User: The target is the serine-protein kinase RsbW from Prosthecochloris.

Target sequence: MKHAISITLNADIVYTRIASQVAGAAAEVYANEVGITGNIAEFCHAFELSVSESFTNSVRHANHQADGDVTINFFTDAKGLTAVVSDTNPEFNPVTPPPDVTLYPEGGYGLFIIHKLMDSISYSRKNDRNILTMTKSAHPPAI

Starting antibody Fv, numbered sequentially along each chain (H: heavy, L: light, target residues unprefixed): VH: EVQLQQSGPELVQPGASVKISCKTSGYSFTLYPMHWVKQSHGKSLEWIGGITIVIDDTSYKQSFKDKATLTVDKSSSTAYMELNSLTSEDSAVYYCATNYFGYWGQGTLVTVSA VL: DILLTQSPAILSVSPGERVSFSCRASQSVGISLHWFQQRINGSPRLLIEYAKHSLSGIPSRFSGSGSGTDFTLTINSVESEDIADYYCQQGIGIYKTFGSGTKLEIK

Computed backbone of the complex, before any changes:
């Protein structure tokens, strides 16, 4: 596993497009370097949407904290590309719905979308950061 | 074909330790978290913990933090669970599972003699 | 801790009958609830993910529904091969929880 790219953004919704565009670009570089099985545009789109969903989730839970950040790390190997999204939010229960009733039950739909686009997602908490790890295989098994 | 092949049954004495292996094949071992699940005789399933292999991060259910140790050997695509200080309450079938519990090992029976 | 309570503990039905399994969460899990089948002497088998999405190769007689705290697994017409224990499971975050299980028996 090799670290390729790191970006750190304030936890502010205005940076969502930057986060997703970096994710798409990182996926494109990776896809071309390793020669993925399948459509490059779909591979890149999966990272754009998944990072957009996870970044937006981190911003919502930040509740406008003045010094909150979201860091996105990309790791590569021959088997796949991994995006690791971490935030400075307090430890959260991801099954607890946000207080905004217009988002219920949407807390689960974001993870469903990522699960359908990515081969793997995993939550953890380390060094006072919430961490979402998302991986897409370069060569997925046939259906 | 995805396969998770666990080590064979264990008969052990109280106070001992046991290390269960889960050898995998047919998929990219490092890309998917590995989970371990306990099932006592005639009872429900209980999650023990899991490893997010790509970032070497291990999470445990609180009740298992001092009981179980999860490790992996990436070169052999094998996951391990060690259970320490065994008591009769640890007698159970133990499963490894990956790909969001879509693939399971066959289970390893651990019997702690009274 | 998120508790998953399954009811009833045992369902006894005749072949061809429609059967429903209930799973209730102690707090909302959104749509992040999954259903498993475990036949005697077998490993658990994932049937339904995210409340209603069947995995490839699962017979069409199995379906799932619900969101929030109340979820249902339905077998539209029970077959003898469906004799098993059925578990719900939540695992959106770090910690995973399985329900208490429901045993399906055929009369």
């Amino acid at each position: 596993m090799k670290h390729a790219i790191s970006i750190t953004l304030n936890a502010d919704i205005v940076y969502t497009r930057i986060a997703s565009q970096v994710a798409g670009a990182a996926a494109e570089v990776y896809a071309n370097e390793v020669g993925i099985t399948g459509n490059i545009a779909e591979f890149c789109h999966a990272f754009e949407l998944s990072v957009s969903e996870s970044f937006t989730n981190s911003v919502r839970h930040a509740n406008h904290q003045a010094d909150g950040d979201v860091t996105i790390n990309f790791f590569t190997d021959a088997k796949g590309l991994t995006a690791v999204v971490s935030d400075t939010n307090p430890e959260f229960n991801p099954v607890t719905p946000p207080p905004d009733v217009t988002l219920y039950p949407e807390g689960g739909y974001g993870l469903f979308i990522i699960h359908k686009l990515m081969d793997s997602i995993s939550y953890s908490r380390k060094n006072d950061r919430n961490i979402l790890t998302m991986t897409k295989s370069a060569h997925p098994p046939a259906i | 074909e995805v396969q998770l092949q666990q080590s064979g049954p264990e008969l052990v004495q109280p106070g001992a330790s046991v290390k269960i292996s889960c050898k995998t094949s047919g998929y990219s071992f490092t890309l998917y978290p590995m989970h371990w699940v306990k099932q006592s005789h005639g009872k429900s399933l209980e999650w023990i913990g899991g490893i997010t292999i790509v970032i070497d991060d291990t999470s445990y259910k609180q009740s298992f933090k001092d009981k179980a140790t999860l490790t992996v050997d990436k070169s052999s695509s094998t996951a391990y669970m060690e259970l320490n200080s065994l008591t009769s309450e640890d007698s159970a079938v133990y499963y490894c599972a990956t790909n969001y519990f879509g693939y399971w090992g066959q289970g390893t029976l651990v019997t702690v003699s009274a | 801790d998120i508790l998953l309570t399954q009811s009833p503990a045992i369902l006894s039905v005749s072949p061809g009958e429609r059967v429903s399994f209930s799973c209730r969460a102690s707090q909302s899990v959104g749509i992040s609830l999954h259903w498993f089948q475990q036949r005697i002497n077998g490993s658990p088998r994932l049937l339904i993910e995210y409340a209603k999405h069947s995995l490839s190769g699962i017979p069409s007689r199995f379906s799932g529904s619900g969101s929030g705290t109340d979820f249902t697994l339905t077998i539209n017409s029970v077959e003898s091969e469906d004799i098993a224990d059925y578990y719900c499971q939540q695992g959106i975050g770090i910690y995973k929880t399985f329900g208490s299980g429901t045993k399906l028996e055929i009369k």

Advisor: All structures and binding effects discussed here are computed predictions, not measurements.

User: What happens with H:I55D and L:Y50T?

Advisor: H:I55 grazes V84, S124, I131 and T133, while L:Y50 rests against F112 and H115. The pair ranks far worse than the start, with no reliable pose. Losing the ring against the target's helix may hurt, as may a charge near hydrophobic residues.

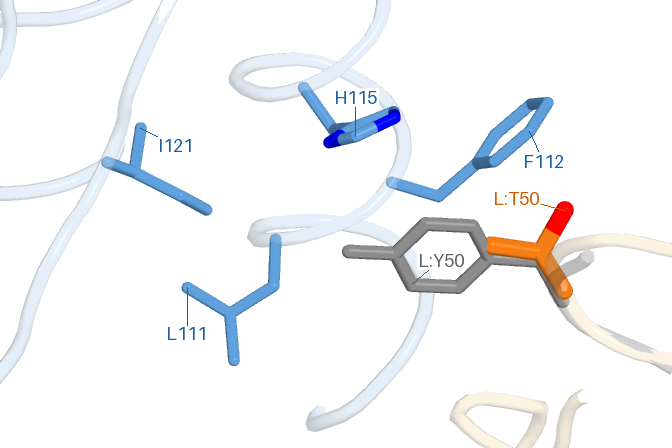
L:Y50T overlaid on the earlier pose near L111, F112 and H115, with old side chains gray, new ones orange and target residues blue. In every panel, a dashed line is a polar contact in that particular model; the description keeps to bonds found in a majority of the models.

User: What about L:I31K?

Advisor: L:I31 packs against Y109 and F112, and replacing it is predicted to weaken binding. Lysine only brushes E106 and G107. L:Y95 gains P94, but H:T52 loses packing on S122 and L:I92 on L111. The aromatic patch probably prefers a hydrophobic partner.

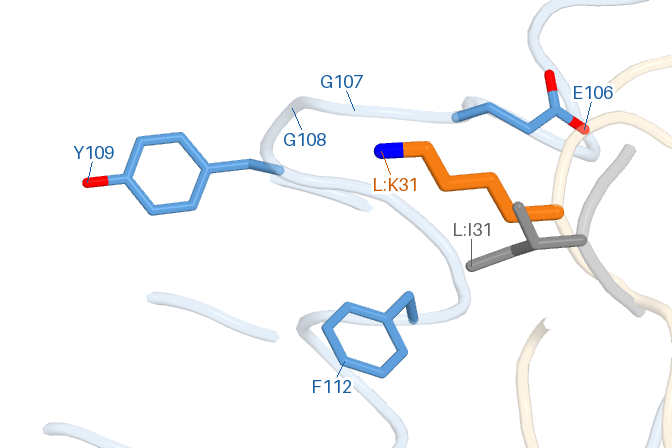
L:I31K near E106, G107, Y109 and F112.

User: And L:E49V?

Advisor: This framework glutamate forms a salt bridge with K116. Valine ranks far worse and yields no dependable pose, plausibly because it offers neither charge nor hydrogen bonds to this polar spot.

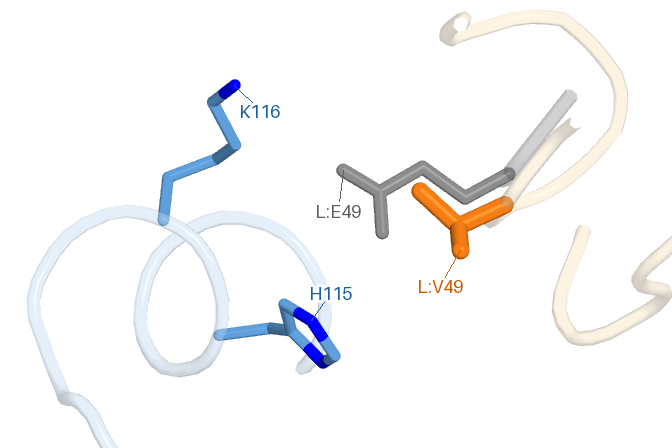
L:E49V beside H115 and K116.

User: How do H:S28L, L:S32V and L:I94E fare?

Advisor: The serines lightly touch K79 and G108, respectively, and L:I94 lies against Y123, S124 and R125. Predicted binding is much worse, and the pose is uncertain. Lost isoleucine packing is one suspect among three.

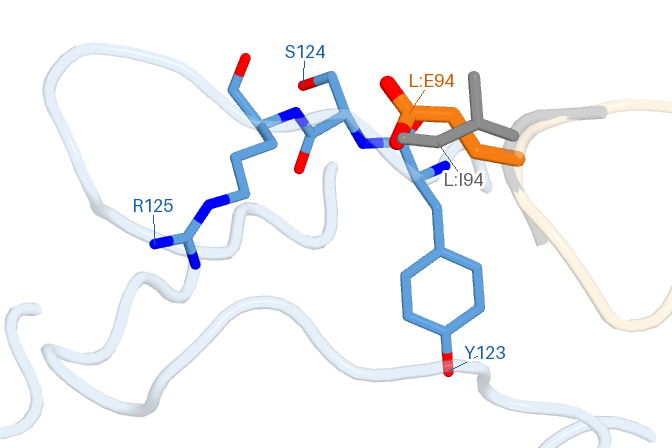
L:I94E overlaid on the earlier pose by Y123, S124 and R125.

User: What of L:G30V, L:I31V and L:G93S?

Advisor: L:G30 has no consistent contact, L:I31 meets Y109 and F112, and L:G93 skims P94 and Y123. This set ranks far worse, without a credible pose. Replacing glycines may strain the loops, or valine may fall short of the aromatic patch.

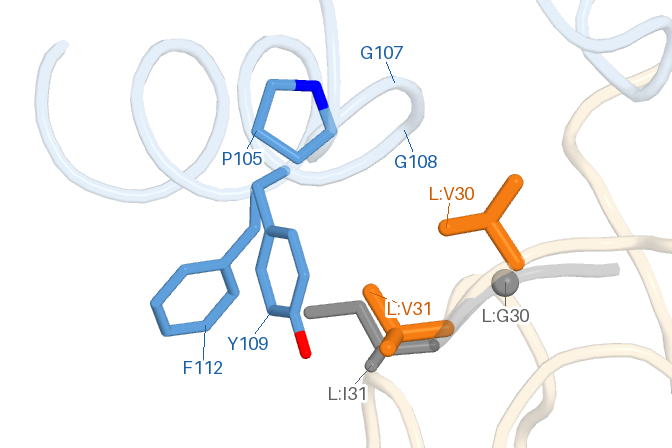
L:I31V and L:G30V near G107, Y109 and F112.

User: What does H:Y100N do?

Advisor: In CDR-H3, H:Y100 packs against H115, S120 and I121 and hydrogen-bonds to the I121 backbone. The variant is predicted to bind better and becomes the baseline. Asparagine keeps only the H115 packing, so contacts don't explain the gain. Perhaps the ring crowds the site.

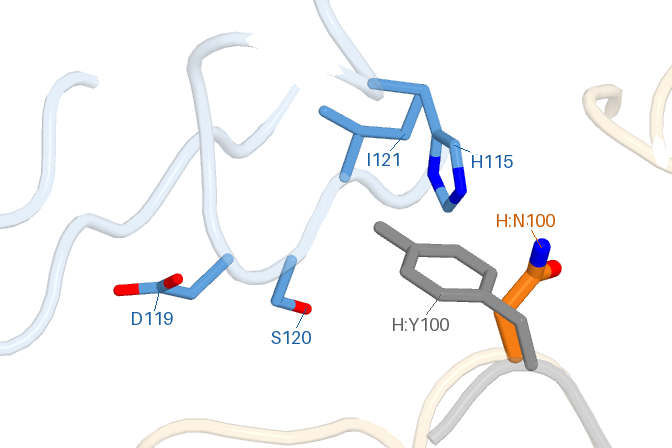
H:Y100N among H115, S120 and I121.

User: And L:G93Y?

Advisor: L:G93 now just grazes Y123. The ranking is about unchanged, so glycine stays. Tyrosine packs against F92 and L:Q27 gains a hydrogen bond to the P94 backbone, but these bring no evident net benefit.

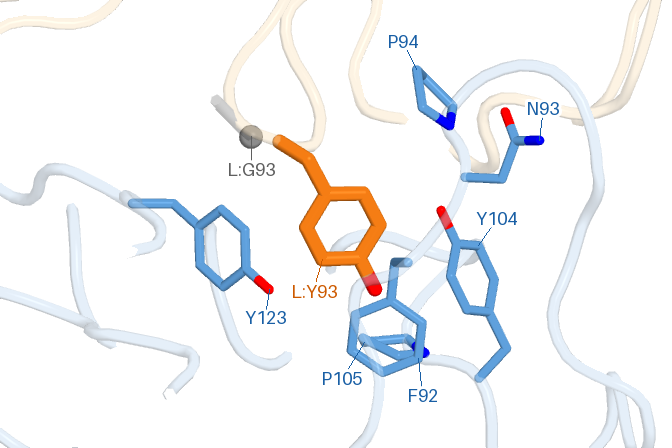
L:G93Y near F92, P94 and Y123.

User: How about H:I55N?

Advisor: H:I55 sits loosely over V84, S124, I131 and T133. Asparagine ranks worse, although it hydrogen-bonds to T133 and H:D57 gains a salt bridge with K126. Even light hydrophobic cover of these strands may be worth more.

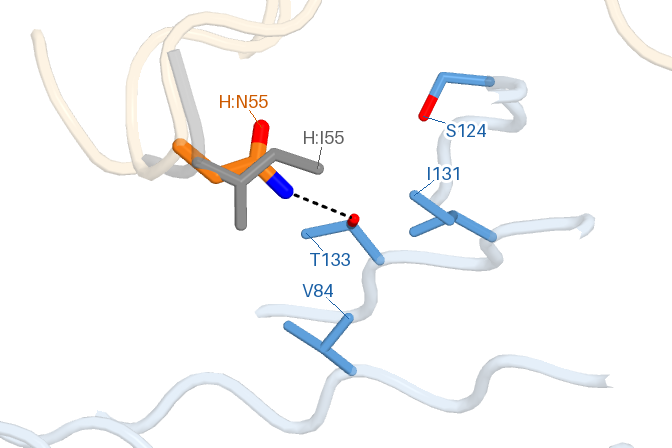
H:I55N over V84, S124, I131 and T133.

User: What comes of H:V54L, L:S28Q and L:G93I?

Advisor: H:V54 packs against M1 and T82, while L:S28 brushes P97 and L:G93 brushes Y123. The trio ranks far below the baseline and has no trustworthy pose. All three add bulk, so crowding is possible.

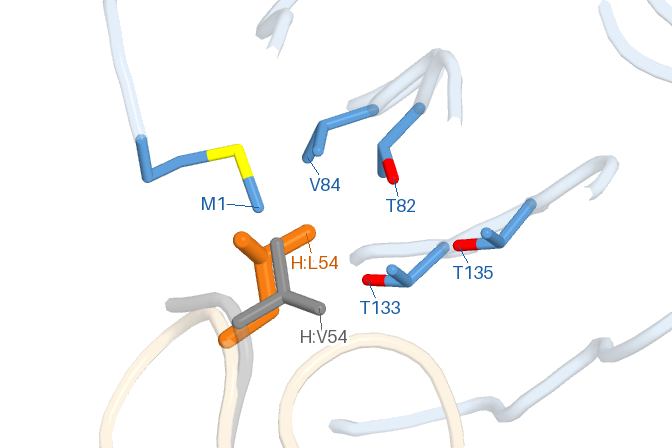
H:V54L beside M1 and T82.

User: And H:Y32L, H:I55P and L:I92L?

Advisor: H:Y32 leans on D119 and S120, H:I55 skims the strands, and L:I92 lightly touches L111 and Y123. Binding is predicted to be far worse, with the pose unresolved. Proline could distort CDR-H2, though either leucine may contribute.

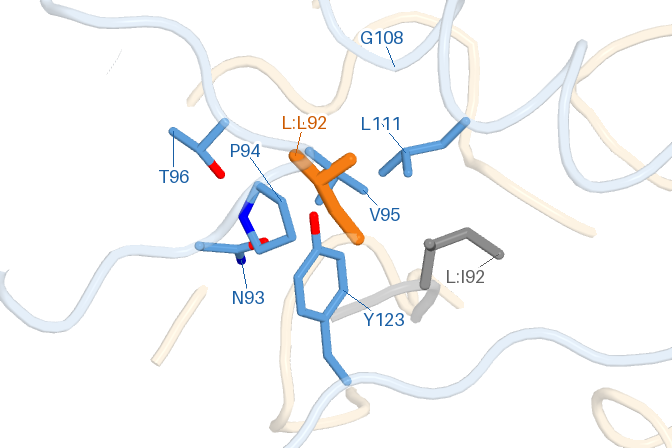
L:I92L overlaid on the earlier pose near L111 and Y123.

User: What about H:P33L, L:I31V and L:G93N?

Advisor: H:P33 grazes S120, I121 and S122, L:I31 now rests on G108, and L:G93 is near Y123. This ranks far worse, lacking a reliable pose. L:I31V also features in an earlier large loss, but is never tested alone.

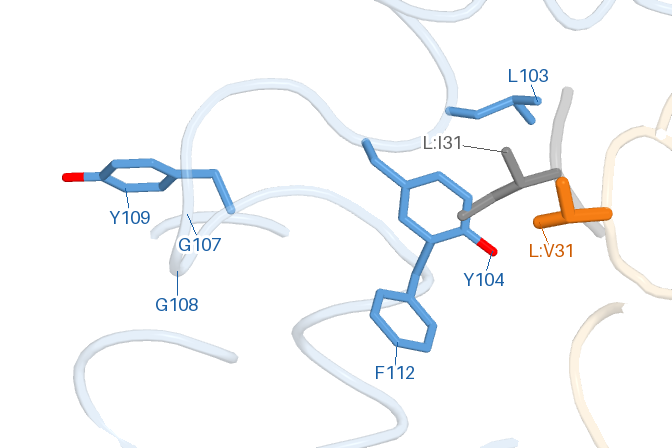
L:I31V near G108, Y109 and F112.

User: How do H:P33T, H:N100D and L:S32D do?

Advisor: H:P33 skims S120 through S122, H:N100 packs against H115, and L:S32 has no stable contact. Together they rank worse. H:T33 hydrogen-bonds to S122, H:D100 does so to H115 while keeping its packing, and L:D32 brushes L111. Stripping water from two new carboxylates may cost more than those bonds return.

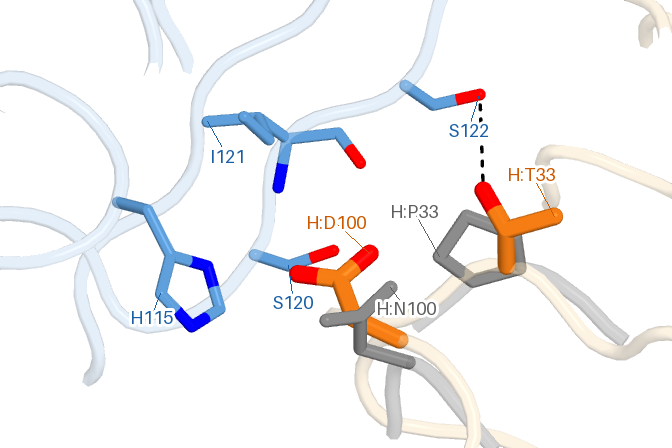
H:N100D and H:P33T near H115 and S122.

User: What if H:Y32R is combined with L:G93Y?

Advisor: H:Y32 contacts D119 and S120, and L:G93 grazes Y123. The combination ranks better, and both mutations enter the baseline. H:R32 hydrogen-bonds to the D119 backbone and L:Y93 packs against F92. H:L31 gains a backbone hydrogen bond to T135, and H:N99 packs against S120. Since L:G93Y alone makes little difference, the gain probably comes from arginine, a long hydrogen-bond donor, or from the pairing.

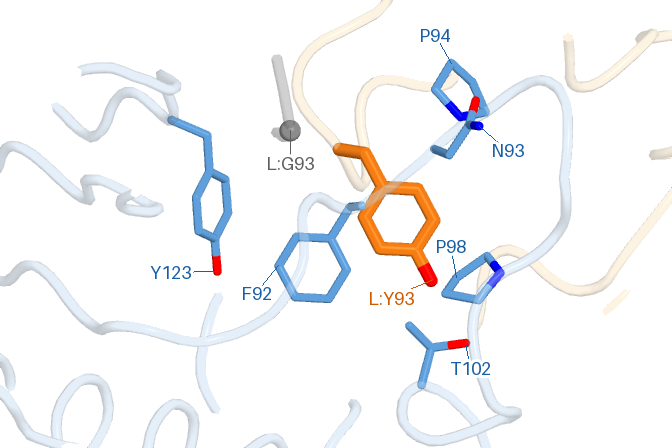
L:G93Y near F92, P94 and Y123.

User: And H:I55P, H:D56P and L:Y50A?

Advisor: H:I55 skims the strands, H:D56 brushes K126, and L:Y50 covers L111, F112 and H115. The variant is predicted to bind far worse, and no convincing pose emerges. Adjacent prolines may deform CDR-H2, and alanine would leave the helix uncovered.

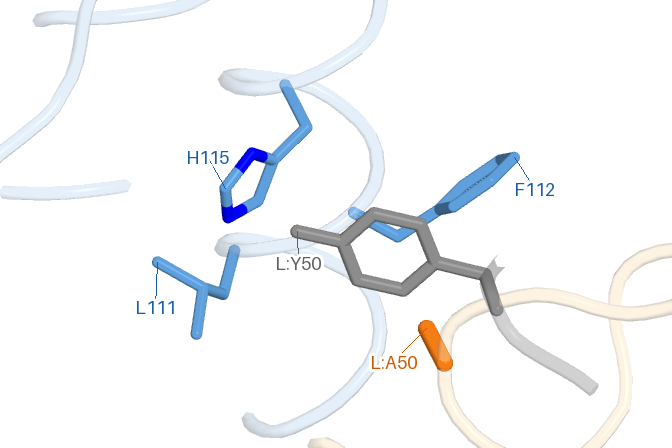
L:Y50A facing L111, F112 and H115.

User: What happens with H:D56Y, L:G30F and L:Y93H?

Advisor: H:D56 lightly touches K126, L:G30 has no lasting partner, and L:Y93 packs against F92. These rank far worse. H:Y56 finds no steady contact, L:F30 meets G107, and L:H93 sits on P94 instead of F92. H:D57 gains a hydrogen bond to S124, and L:Q27 packs against V95. The contacts don't clearly explain so large a drop.

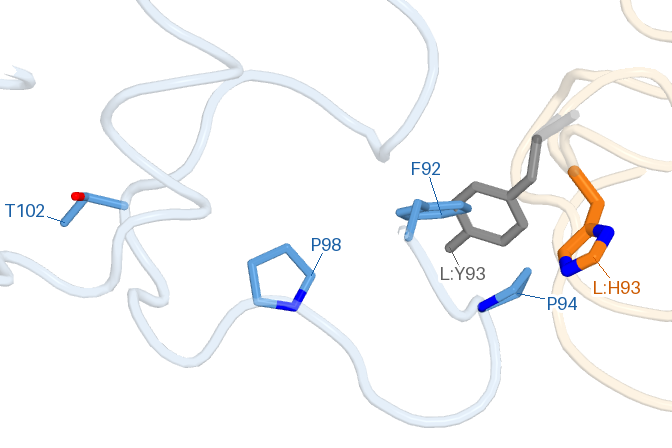
L:Y93H near F92 and P94.

User: What about H:D57E, H:N100S and L:I92V?

Advisor: H:D57 grazes S124 and K126, H:N100 packs against H115, and L:I92 brushes L111 and Y123. Predicted binding improves, and all three join the baseline. H:E57 packs against K126 and forms a salt bridge with it. H:S100 only skims H115, L:V92 keeps the same light contacts, and L:Y95 gains a hydrogen bond to E91. Glutamate's longer reach is a plausible reason, though no step isolates it.

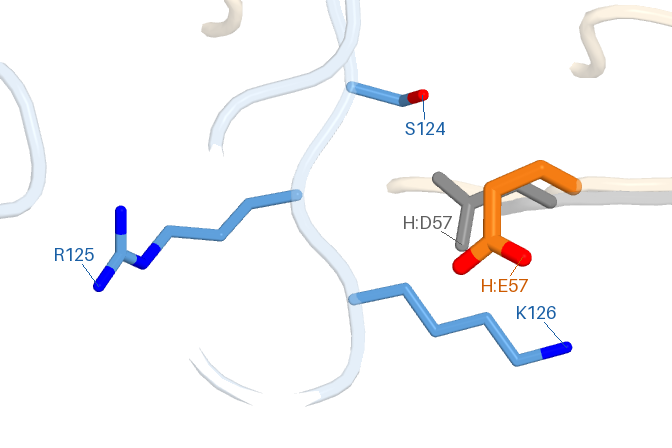
H:D57E beside S124, R125 and K126.

User: And L:S32A with L:V92I?

Advisor: Both old residues lightly touch L111, and L:V92 also grazes Y123. The pair ranks about level, so the baseline stands. Alanine has no steady contact, while isoleucine packs against L111. Either both mutations matter little or they offset each other.

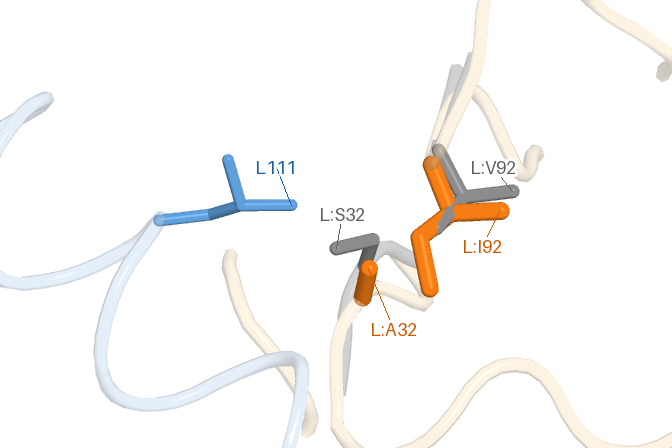
L:V92I and L:S32A near L111.

User: Which design is best overall, and what does this target want?

Advisor: The best carries H:Y32R, H:D57E, H:Y100S, L:I92V and L:G93Y. It ranks far better than the start, with a confidently predicted interface.

Its sequence: VH: EVQLQQSGPELVQPGASVKISCKTSGYSFTLRPMHWVKQSHGKSLEWIGGITIVIDETSYKQSFKDKATLTVDKSSSTAYMELNSLTSEDSAVYYCATNSFGYWGQGTLVTVSA VL: DILLTQSPAILSVSPGERVSFSCRASQSVGISLHWFQQRINGSPRLLIEYAKHSLSGIPSRFSGSGSGTDFTLTINSVESEDIADYYCQQGVYIYKTFGSGTKLEIK

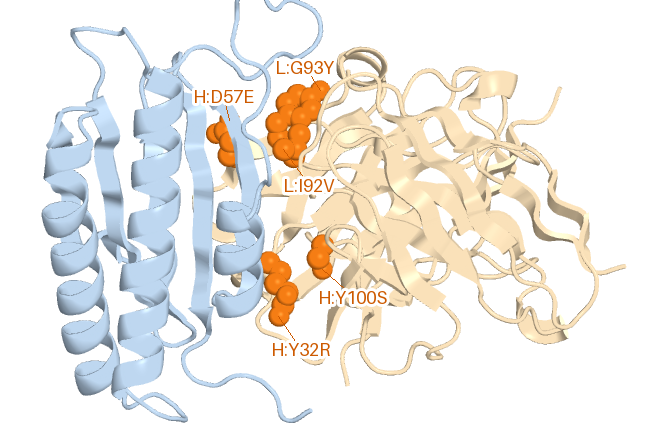
The final complex, with the target pale blue, the binder pale orange and side chains that differ from the start as orange spheres.

On the target's helix, the predictions favor hydrophobic cover: L:I31 against Y109 and F112, and L:Y50 against L111, F112 and H115, with L:H53 also on F112. They favor keeping L:E49 acidic. It pairs with K116 at the start and hydrogen-bonds to H115 in the final model.

Along the strands, they favor hydrophobic side chains at H:L31, H:V54, H:I55 and L:I94, although only H:I55 is tested alone. Polar anchors surround these: H:R32 and H:N99 bond to the D119 and I121 backbones, H:T52 to S122, and H:E57 to K126. Position H:100 appears to suit a small, neutral polar residue, while L:93 tolerates tyrosine against F92.

The predictions argue against lysine at L:31, valine at L:49 and asparagine at H:55. Shrinking L:Y50, putting prolines into CDR-H2 and replacing L:G30 also look risky, though that evidence comes only from combined mutations. Extra hydrogen bonds alone do not ensure better predicted binding.